Designing a minibinder against a DUF7674 domain-containing protein

The starting design is a 79-residue minibinder that sets a beta sheet and a helix against its target, a DUF7674 domain-containing protein from Bacteroidota. All structures and binding effects here are computed estimates that experiments would have to confirm.

Target sequence: MNFIIVKRELPQQEFLQHLVKQFPAIDSEVMDEDYNGLIHLQVGCLARYANNCLSTVRLDELRRVFDFFHKTLKKVDSNTENALYVSFLERVEMEGDSINAKQARMLLQSEYLRLWYELRS

Starting design: MKRLRIPIRPNVPVSLSDDVSVKVFKLSKNRVIVIAYRKKGGEVEEYSGITPRENLESALEYVLQALLGEKVEVEVSLQ

Computed backbone of the complex, before any changes:
């Protein structure tokens, strides 16, 4: 069985601090007091940011978003992990044959691109 | 070797002892996230992995073995 186990060591509050440090443009949205304790809503801010990068053809910034996603999934706790899959990855709109959509999909590691297809099917 | 019968319900933690629990998140039609964790003294030790639904029992055995440091045998009852 090719089952990869990850030790989940990063608490949610430290994850959120890393998130807003890397993406200061969404700091006030992520840290909105109405979102406090609601990790899925907080992570959803990153999905909206990614979709904005895609729609405005900022592929260098989208690469930074996906690099953050790839790195942080190696250590966040399981609730944040779930939010990164269903409130971030699932919400990124990369369908179709446009050059931008194709280039965006190339920025994901192959296992997460496969997961994206599963989540949107 | 421990033998565990675990009543699994998606997204609902199942306590196995005073400080050890498992949980399963639905991820897609075909795959789940499997988690084993220990909460003790304000600290959390947690292991997870993604697996096809049909491999749920062996995935639970693997994450529990990582957490507990010993082999376990798991039988799942779905709720």

The binder's fourth strand pairs with the target's N-terminal segment, backbone to backbone, through Ser48 to target Val6 and Glu46 to target Arg8. Its second and third strands rest on the target helices bearing Ser78, Asn82, Tyr85 and Glu118, while its helix covers target Met1, Phe3 and Ile5. Every replacement is made in the binder and judged against the parent sequence, meaning the best design so far.

1. Does the binder gain or lose affinity with phenylalanine 25 to tryptophan, isoleucine 33 to phenylalanine, isoleucine 35 to threonine and glutamate 45 to serine? Prediction: It loses a great deal. On the sheet, Trp25 and Thr35 keep the old contacts, Phe33 adds target Ser78 and Glu81, and Ser45 makes no lasting contact. However, binder Lys23 loses its hydrogen bond to target Ser78, and binder Asn55 and Tyr62 leave target Met1. Larger neighboring rings may shift the fit.

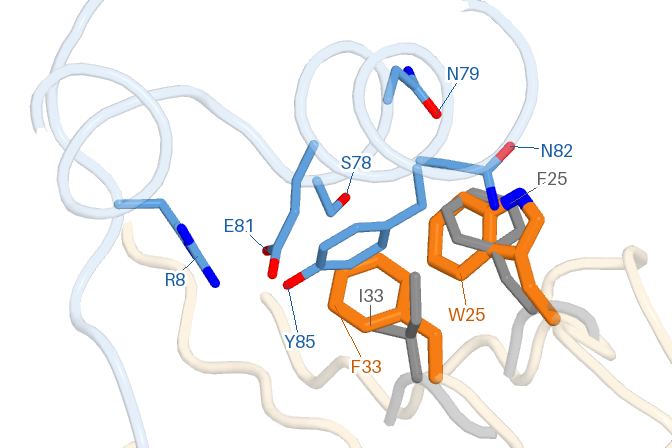
Isoleucine 33 to phenylalanine and phenylalanine 25 to tryptophan near target Ser78, Asn82 and Tyr85, with old side chains gray, new ones orange and target residues blue. The close-ups each come from a single predicted structure, whose polar contacts are dashed; the discussion ignores those that don't recur across predictions.

2. Do lysine 26 to arginine, tyrosine 47 to lysine, serine 48 to aspartate and valine 63 to leucine tend to improve or spoil binding? Prediction: They spoil it badly, leaving no reliable bound structure. In the parent's pairing strand, Tyr47 lies against target Ile5 and Lys7, and Ser48 hydrogen-bonds to target Arg8 and Glu81. Asp48 could repel Glu81 and Lys47 could repel Lys7, though the other replacements may contribute.

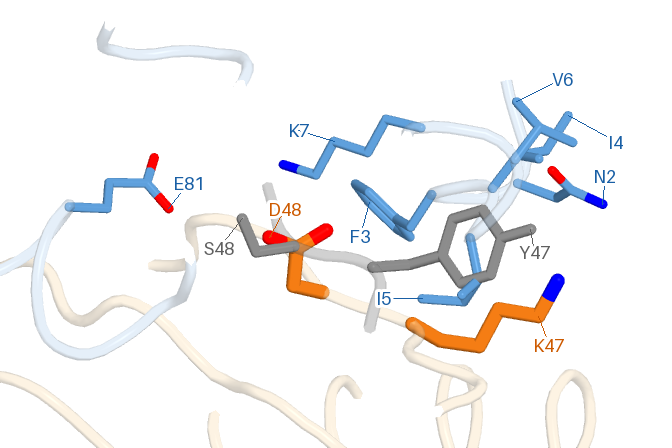
Serine 48 to aspartate and tyrosine 47 to lysine near target Ile5, Lys7 and Glu81.

3. Is binding lower or higher after leucine 27 to isoleucine and asparagine 30 to glutamate? Prediction: Higher. On the second strand, Ile27 keeps target Tyr85 and trades Leu115 and Leu119 for Val86, while binder Ile50 picks up Leu115. A branched, strand-favoring side chain may seat the sheet better. Loop residue Glu30 comes near the like-charged target Glu118, which does not explain a gain. Both replacements enter the parent sequence.

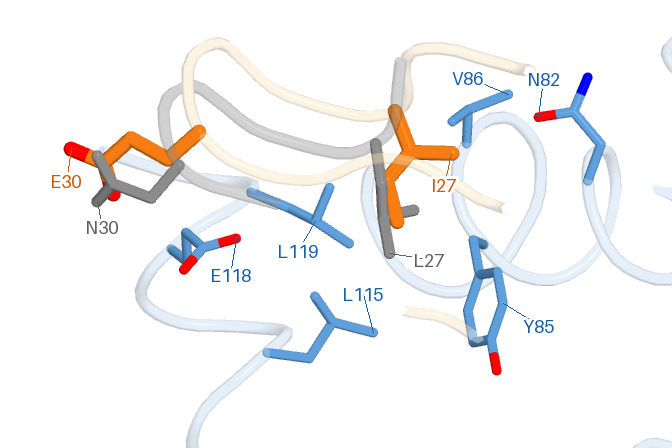
Leucine 27 to isoleucine and asparagine 30 to glutamate near target Tyr85, Val86 and Glu118.

4. Does affinity improve with phenylalanine 25 to asparagine, arginine 31 to lysine, isoleucine 35 to valine and glutamate 46 to aspartate? Prediction: No, it drops. Val35 and Asp46 preserve their predecessors' contacts. Asn25 keeps target Asn82 but gives up Ser78 and Asn79, and Lys31 retains the salt bridge to target Glu118 without nestling against it. The shorter side chains probably bury less surface.

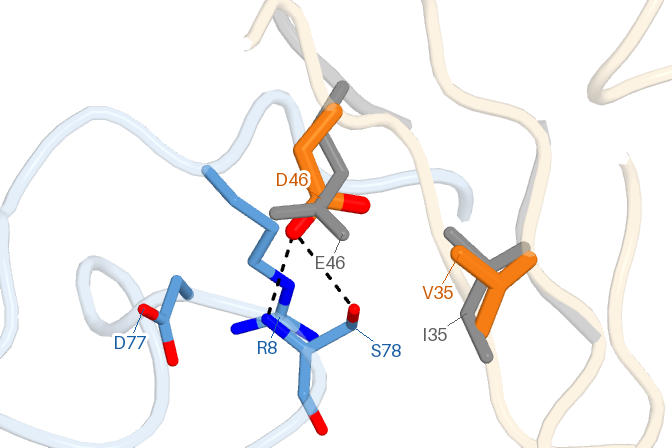
Glutamate 46 to aspartate and isoleucine 35 to valine near target Arg8 and Ser78.

5. Is affinity lost or gained with glutamate 30 to lysine, serine 48 to valine and glutamine 65 to glutamate? Prediction: Much is lost, and the placement becomes uncertain. Lys30 ought to relieve repulsion from target Glu118, and helix residue Gln65 has no stable contact to lose. Suspicion falls on Val48, which lacks serine's hydroxyl for bonding to target Arg8 and Glu81.

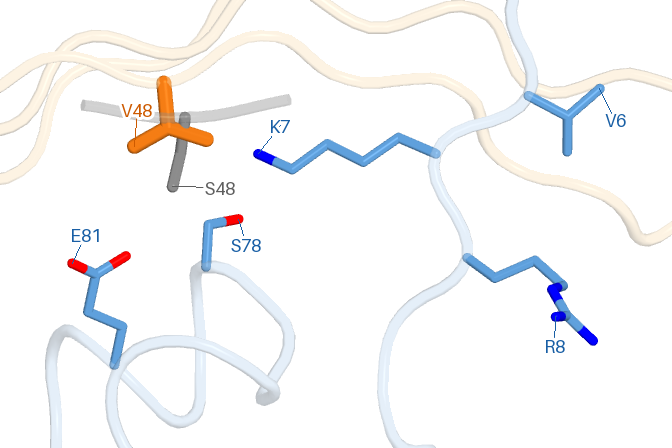
Serine 48 to valine near target Val6, Arg8 and Glu81.

6. Do serine 28 to threonine and serine 58 to glutamate help or harm binding? Prediction: They seem to do neither. On the second strand, Thr28 keeps the hydrogen bond to target Glu118 and, with its extra methyl group, also presses against Glu118 and Leu119. On the helix, Glu58 reaches target Met1. These added contacts bring no clear benefit, so the parent sequence stays.

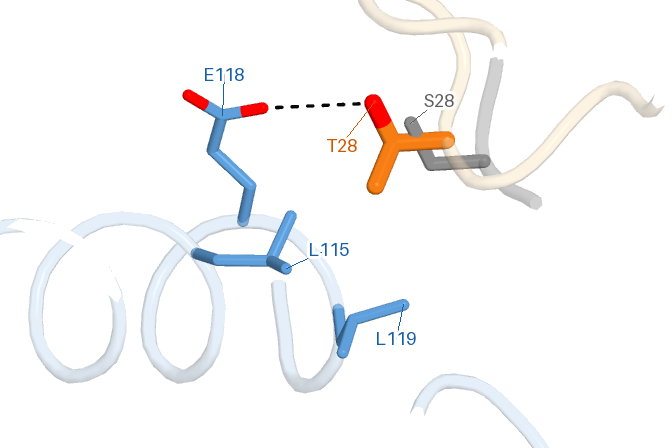
Serine 28 to threonine near target Glu118 and Leu119.

7. Is binding weaker or stronger after lysine 23 to leucine, phenylalanine 25 to tyrosine and isoleucine 35 to arginine? Prediction: Far weaker. Tyr25 and Arg35 add hydrogen bonds to target Asn79 and Ser78, respectively, but Leu23 loses lysine's bonds to both. Binder Glu46 also comes close to the negatively charged target Asp77. That rearrangement may outweigh the new bonds.

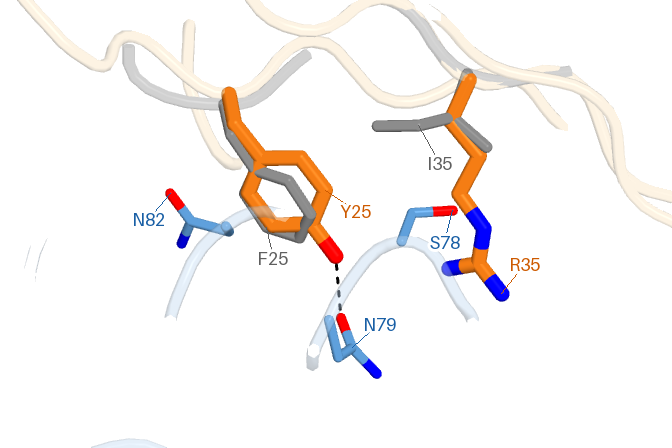
Phenylalanine 25 to tyrosine and isoleucine 35 to arginine near target Ser78, Asn79 and Asn82.

8. Do serine 28 to threonine and serine 48 to valine raise affinity? Prediction: No, it falls sharply, with no dependable binding arrangement. Thr28 is tolerated in design 6, so Val48 is the likely cause. As with aspartate in design 2, the small hydroxyl that suits target Arg8 and Glu81 is missing.

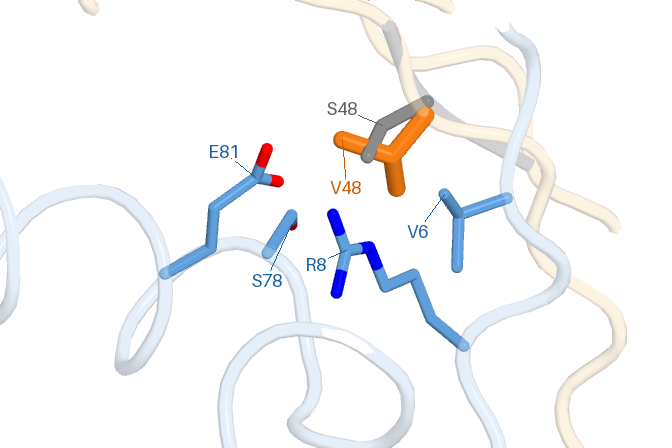
Serine 48 to valine, laid onto the earlier design's pose, near target Arg8 and Glu81.

9. Does the binder lose or gain affinity with serine 28 to threonine, asparagine 55 to aspartate, serine 58 to glutamate and tyrosine 62 to lysine? Prediction: It gains affinity. Thr28 and Glu58 repeat their contacts from design 6, which points to Asp55, Lys62 or their interplay with that pair. Loop residue Asp55 now touches target Met1, and Lys62 lies on target Phe3 as tyrosine did. Lys62 might also steady the helix by pairing with Glu58 one turn away. All four replacements are carried forward.

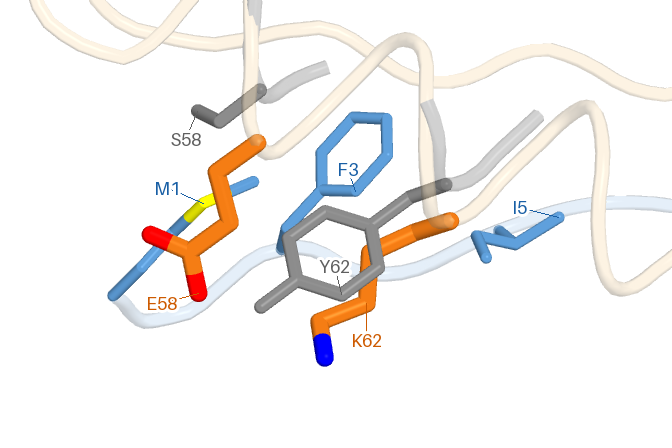
Tyrosine 62 to lysine and serine 58 to glutamate near target Met1, Phe3 and Ile5.

10. Do glutamate 46 to lysine, lysine 62 to methionine and valine 63 to leucine improve or spoil binding? Prediction: They spoil it severely, and no trustworthy complex emerges. The parent's Glu46 hydrogen-bonds to target Ser78 beside the positive Arg8, where lysine seems a poor substitute. The helix replacements could also disturb packing on target Phe3 and Ile5.

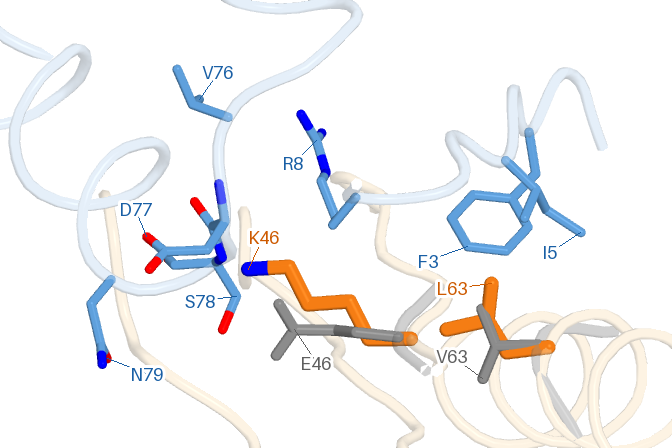
Glutamate 46 to lysine and valine 63 to leucine, laid onto the earlier design's pose, near target Ile5, Arg8 and Ser78.

11. Is binding lower or higher after lysine 23 to serine, threonine 28 to arginine, glutamate 46 to glutamine and glutamate 58 to phenylalanine? Prediction: Much lower, with the binder's position unresolved. Gln46 keeps glutamate's length but loses the charge that may suit target Arg8 and Ser78. Arg28 also removes the hydroxyl facing target Glu118, so no single replacement can be blamed.

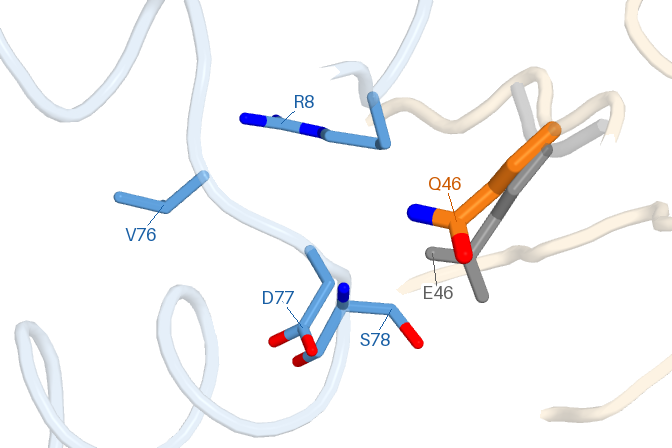
Glutamate 46 to glutamine, laid onto the earlier design's pose, near target Arg8 and Ser78.

12. Is affinity improved by tyrosine 47 to tryptophan, glycine 49 to alanine, alanine 59 to glycine and valine 63 to alanine? Prediction: No, it declines. On the pairing strand, Trp47 adds target Val6 and Ala49 meets target Ile5. On the helix, however, Gly59 and Ala63 only graze the Phe3 and Ile5 patch that their predecessors cover. Thinner hydrophobic packing is a plausible cause, and glycine may loosen the helix.

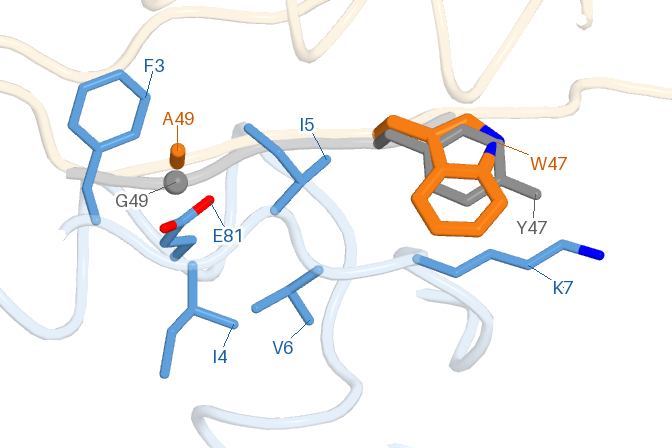
Tyrosine 47 to tryptophan and glycine 49 to alanine near target Ile5, Val6 and Lys7.

13. Is affinity gained or lost with arginine 31 to glutamine, glutamate 45 to proline and isoleucine 50 to arginine? Prediction: A great deal is lost. Arg50 keeps target Tyr85 and Leu115 and forms a salt bridge to target Glu111, but Gln31 forfeits the one to target Glu118. Pro45 touches target Lys7 yet may distort the pairing strand, where Glu46 no longer packs against target Arg8.

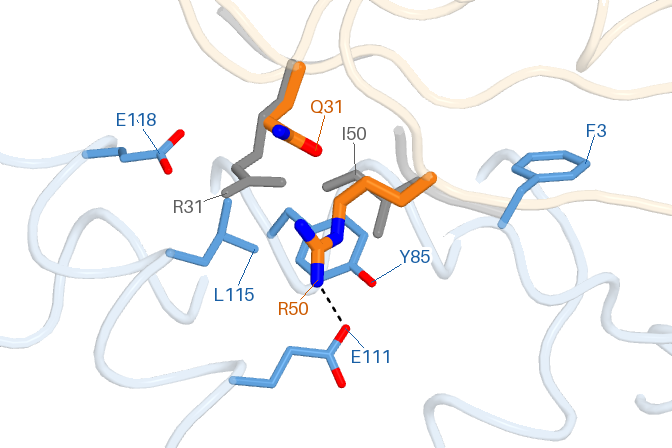
Isoleucine 50 to arginine and arginine 31 to glutamine near target Tyr85, Glu111 and Glu118.

14. Do glutamate 45 to arginine, aspartate 55 to alanine and alanine 59 to methionine strengthen or weaken binding? Prediction: They weaken it greatly, leaving the bound structure in doubt. The parent's Ala59 sits against target Phe3, where methionine may be too large. Arg45 could also repel target Lys7, and Ala55 may lose touch with target Met1.

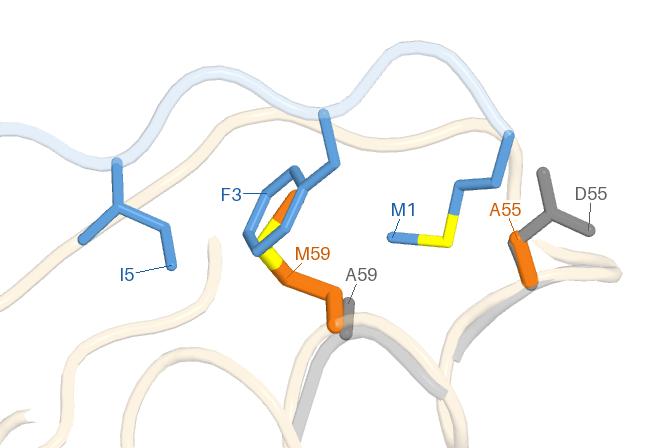
Alanine 59 to methionine and aspartate 55 to alanine, laid onto the earlier design's pose, near target Met1 and Phe3.

15. Does binding fall or rise after threonine 28 to proline, isoleucine 35 to tyrosine and isoleucine 50 to tyrosine? Prediction: It falls steeply, with no convincing placement. Proline cannot donate threonine's hydrogen bond to target Glu118 and may bend the second strand. The tyrosines add bulk near target Ser78 and Tyr85, with effects that cannot be separated.

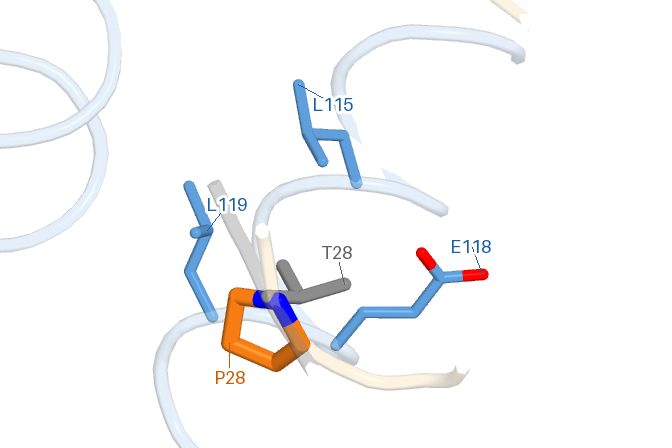
Threonine 28 to proline near target Leu115, Glu118 and Leu119.

16. Does affinity increase with phenylalanine 25 to tyrosine and glutamate 46 to arginine? Prediction: No, it drops heavily, and the docking is unreliable. Tyr25 still permits a defined complex in design 7, whereas lysine, glutamine and now arginine at position 46 all accompany its loss. This suggests that the site by target Arg8 and Ser78 prefers an acid.

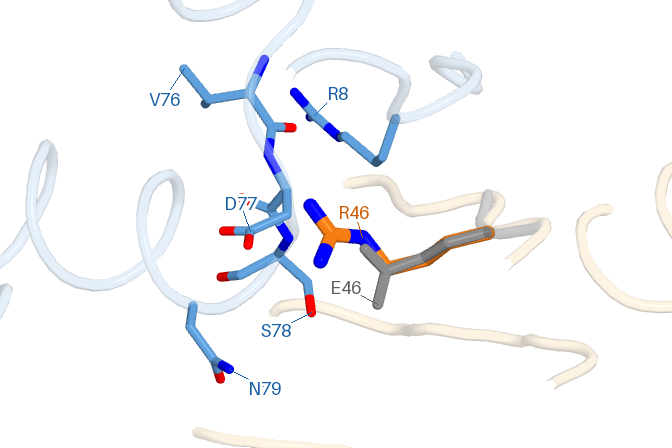
Glutamate 46 to arginine, laid onto the earlier design's pose, near target Arg8 and Ser78.

17. Does the binder lose or gain affinity with isoleucine 35 to serine, glycine 49 to alanine and isoleucine 50 to phenylalanine? Prediction: It gains affinity. On the fourth strand, Phe50 covers target Tyr85 and Leu115 with a broader side chain, and Ala49 settles against target Phe3. Ser35 only brushes target Ser78, while binder Lys23 and Phe25 engage target Asn79. Fuller hydrophobic packing may explain the gain, though Ala49 also appears in the weaker design 12. All three replacements are kept.

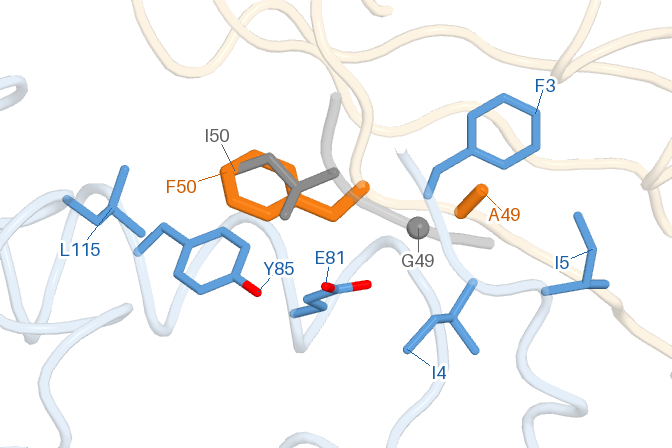
Isoleucine 50 to phenylalanine and glycine 49 to alanine near target Phe3, Tyr85 and Leu115.

Design 17 is the best overall, combining its own replacements with those of designs 3 and 9. It has a confidently modelled interface and is predicted to bind far better than the starting design.

Final design: MKRLRIPIRPNVPVSLSDDVSVKVFKITKERVIVSAYRKKGGEVEEYSAFTPREDLEEALEKVLQALLGEKVEVEVSLQ

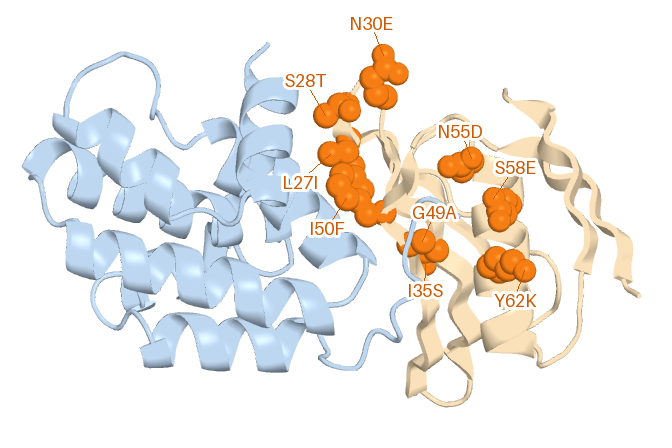
The whole final complex, with the target pale blue, the binder pale orange and side chains that differ from the start shown as orange spheres.

The predictions favor a binder whose strand pairs with target Val6 and Arg8, with an acid at position 46 to hydrogen-bond to target Ser78 and a small serine at 48. They favor hydrophobic Phe25, Ile27, Ile33 and Phe50 across target Asn82, Tyr85, Val86 and Leu115, and a hydroxyl at 28 with a positive charge at 31 facing target Glu118. Target Phe3 and Ile5 are best covered by compact Ala49, Ala59 and Val63, flanked by Tyr47 and the long side chain of Lys62.

The models discourage replacing Ser48, removing the charge at 46 or 31, putting proline in the contacting strands, adding bulk at 35, or resizing residues 59 and 63. Since the replacements come in groups, these preferences are inferences, best supported at positions 46 and 48. Extra contacts alone do not ensure better predicted binding.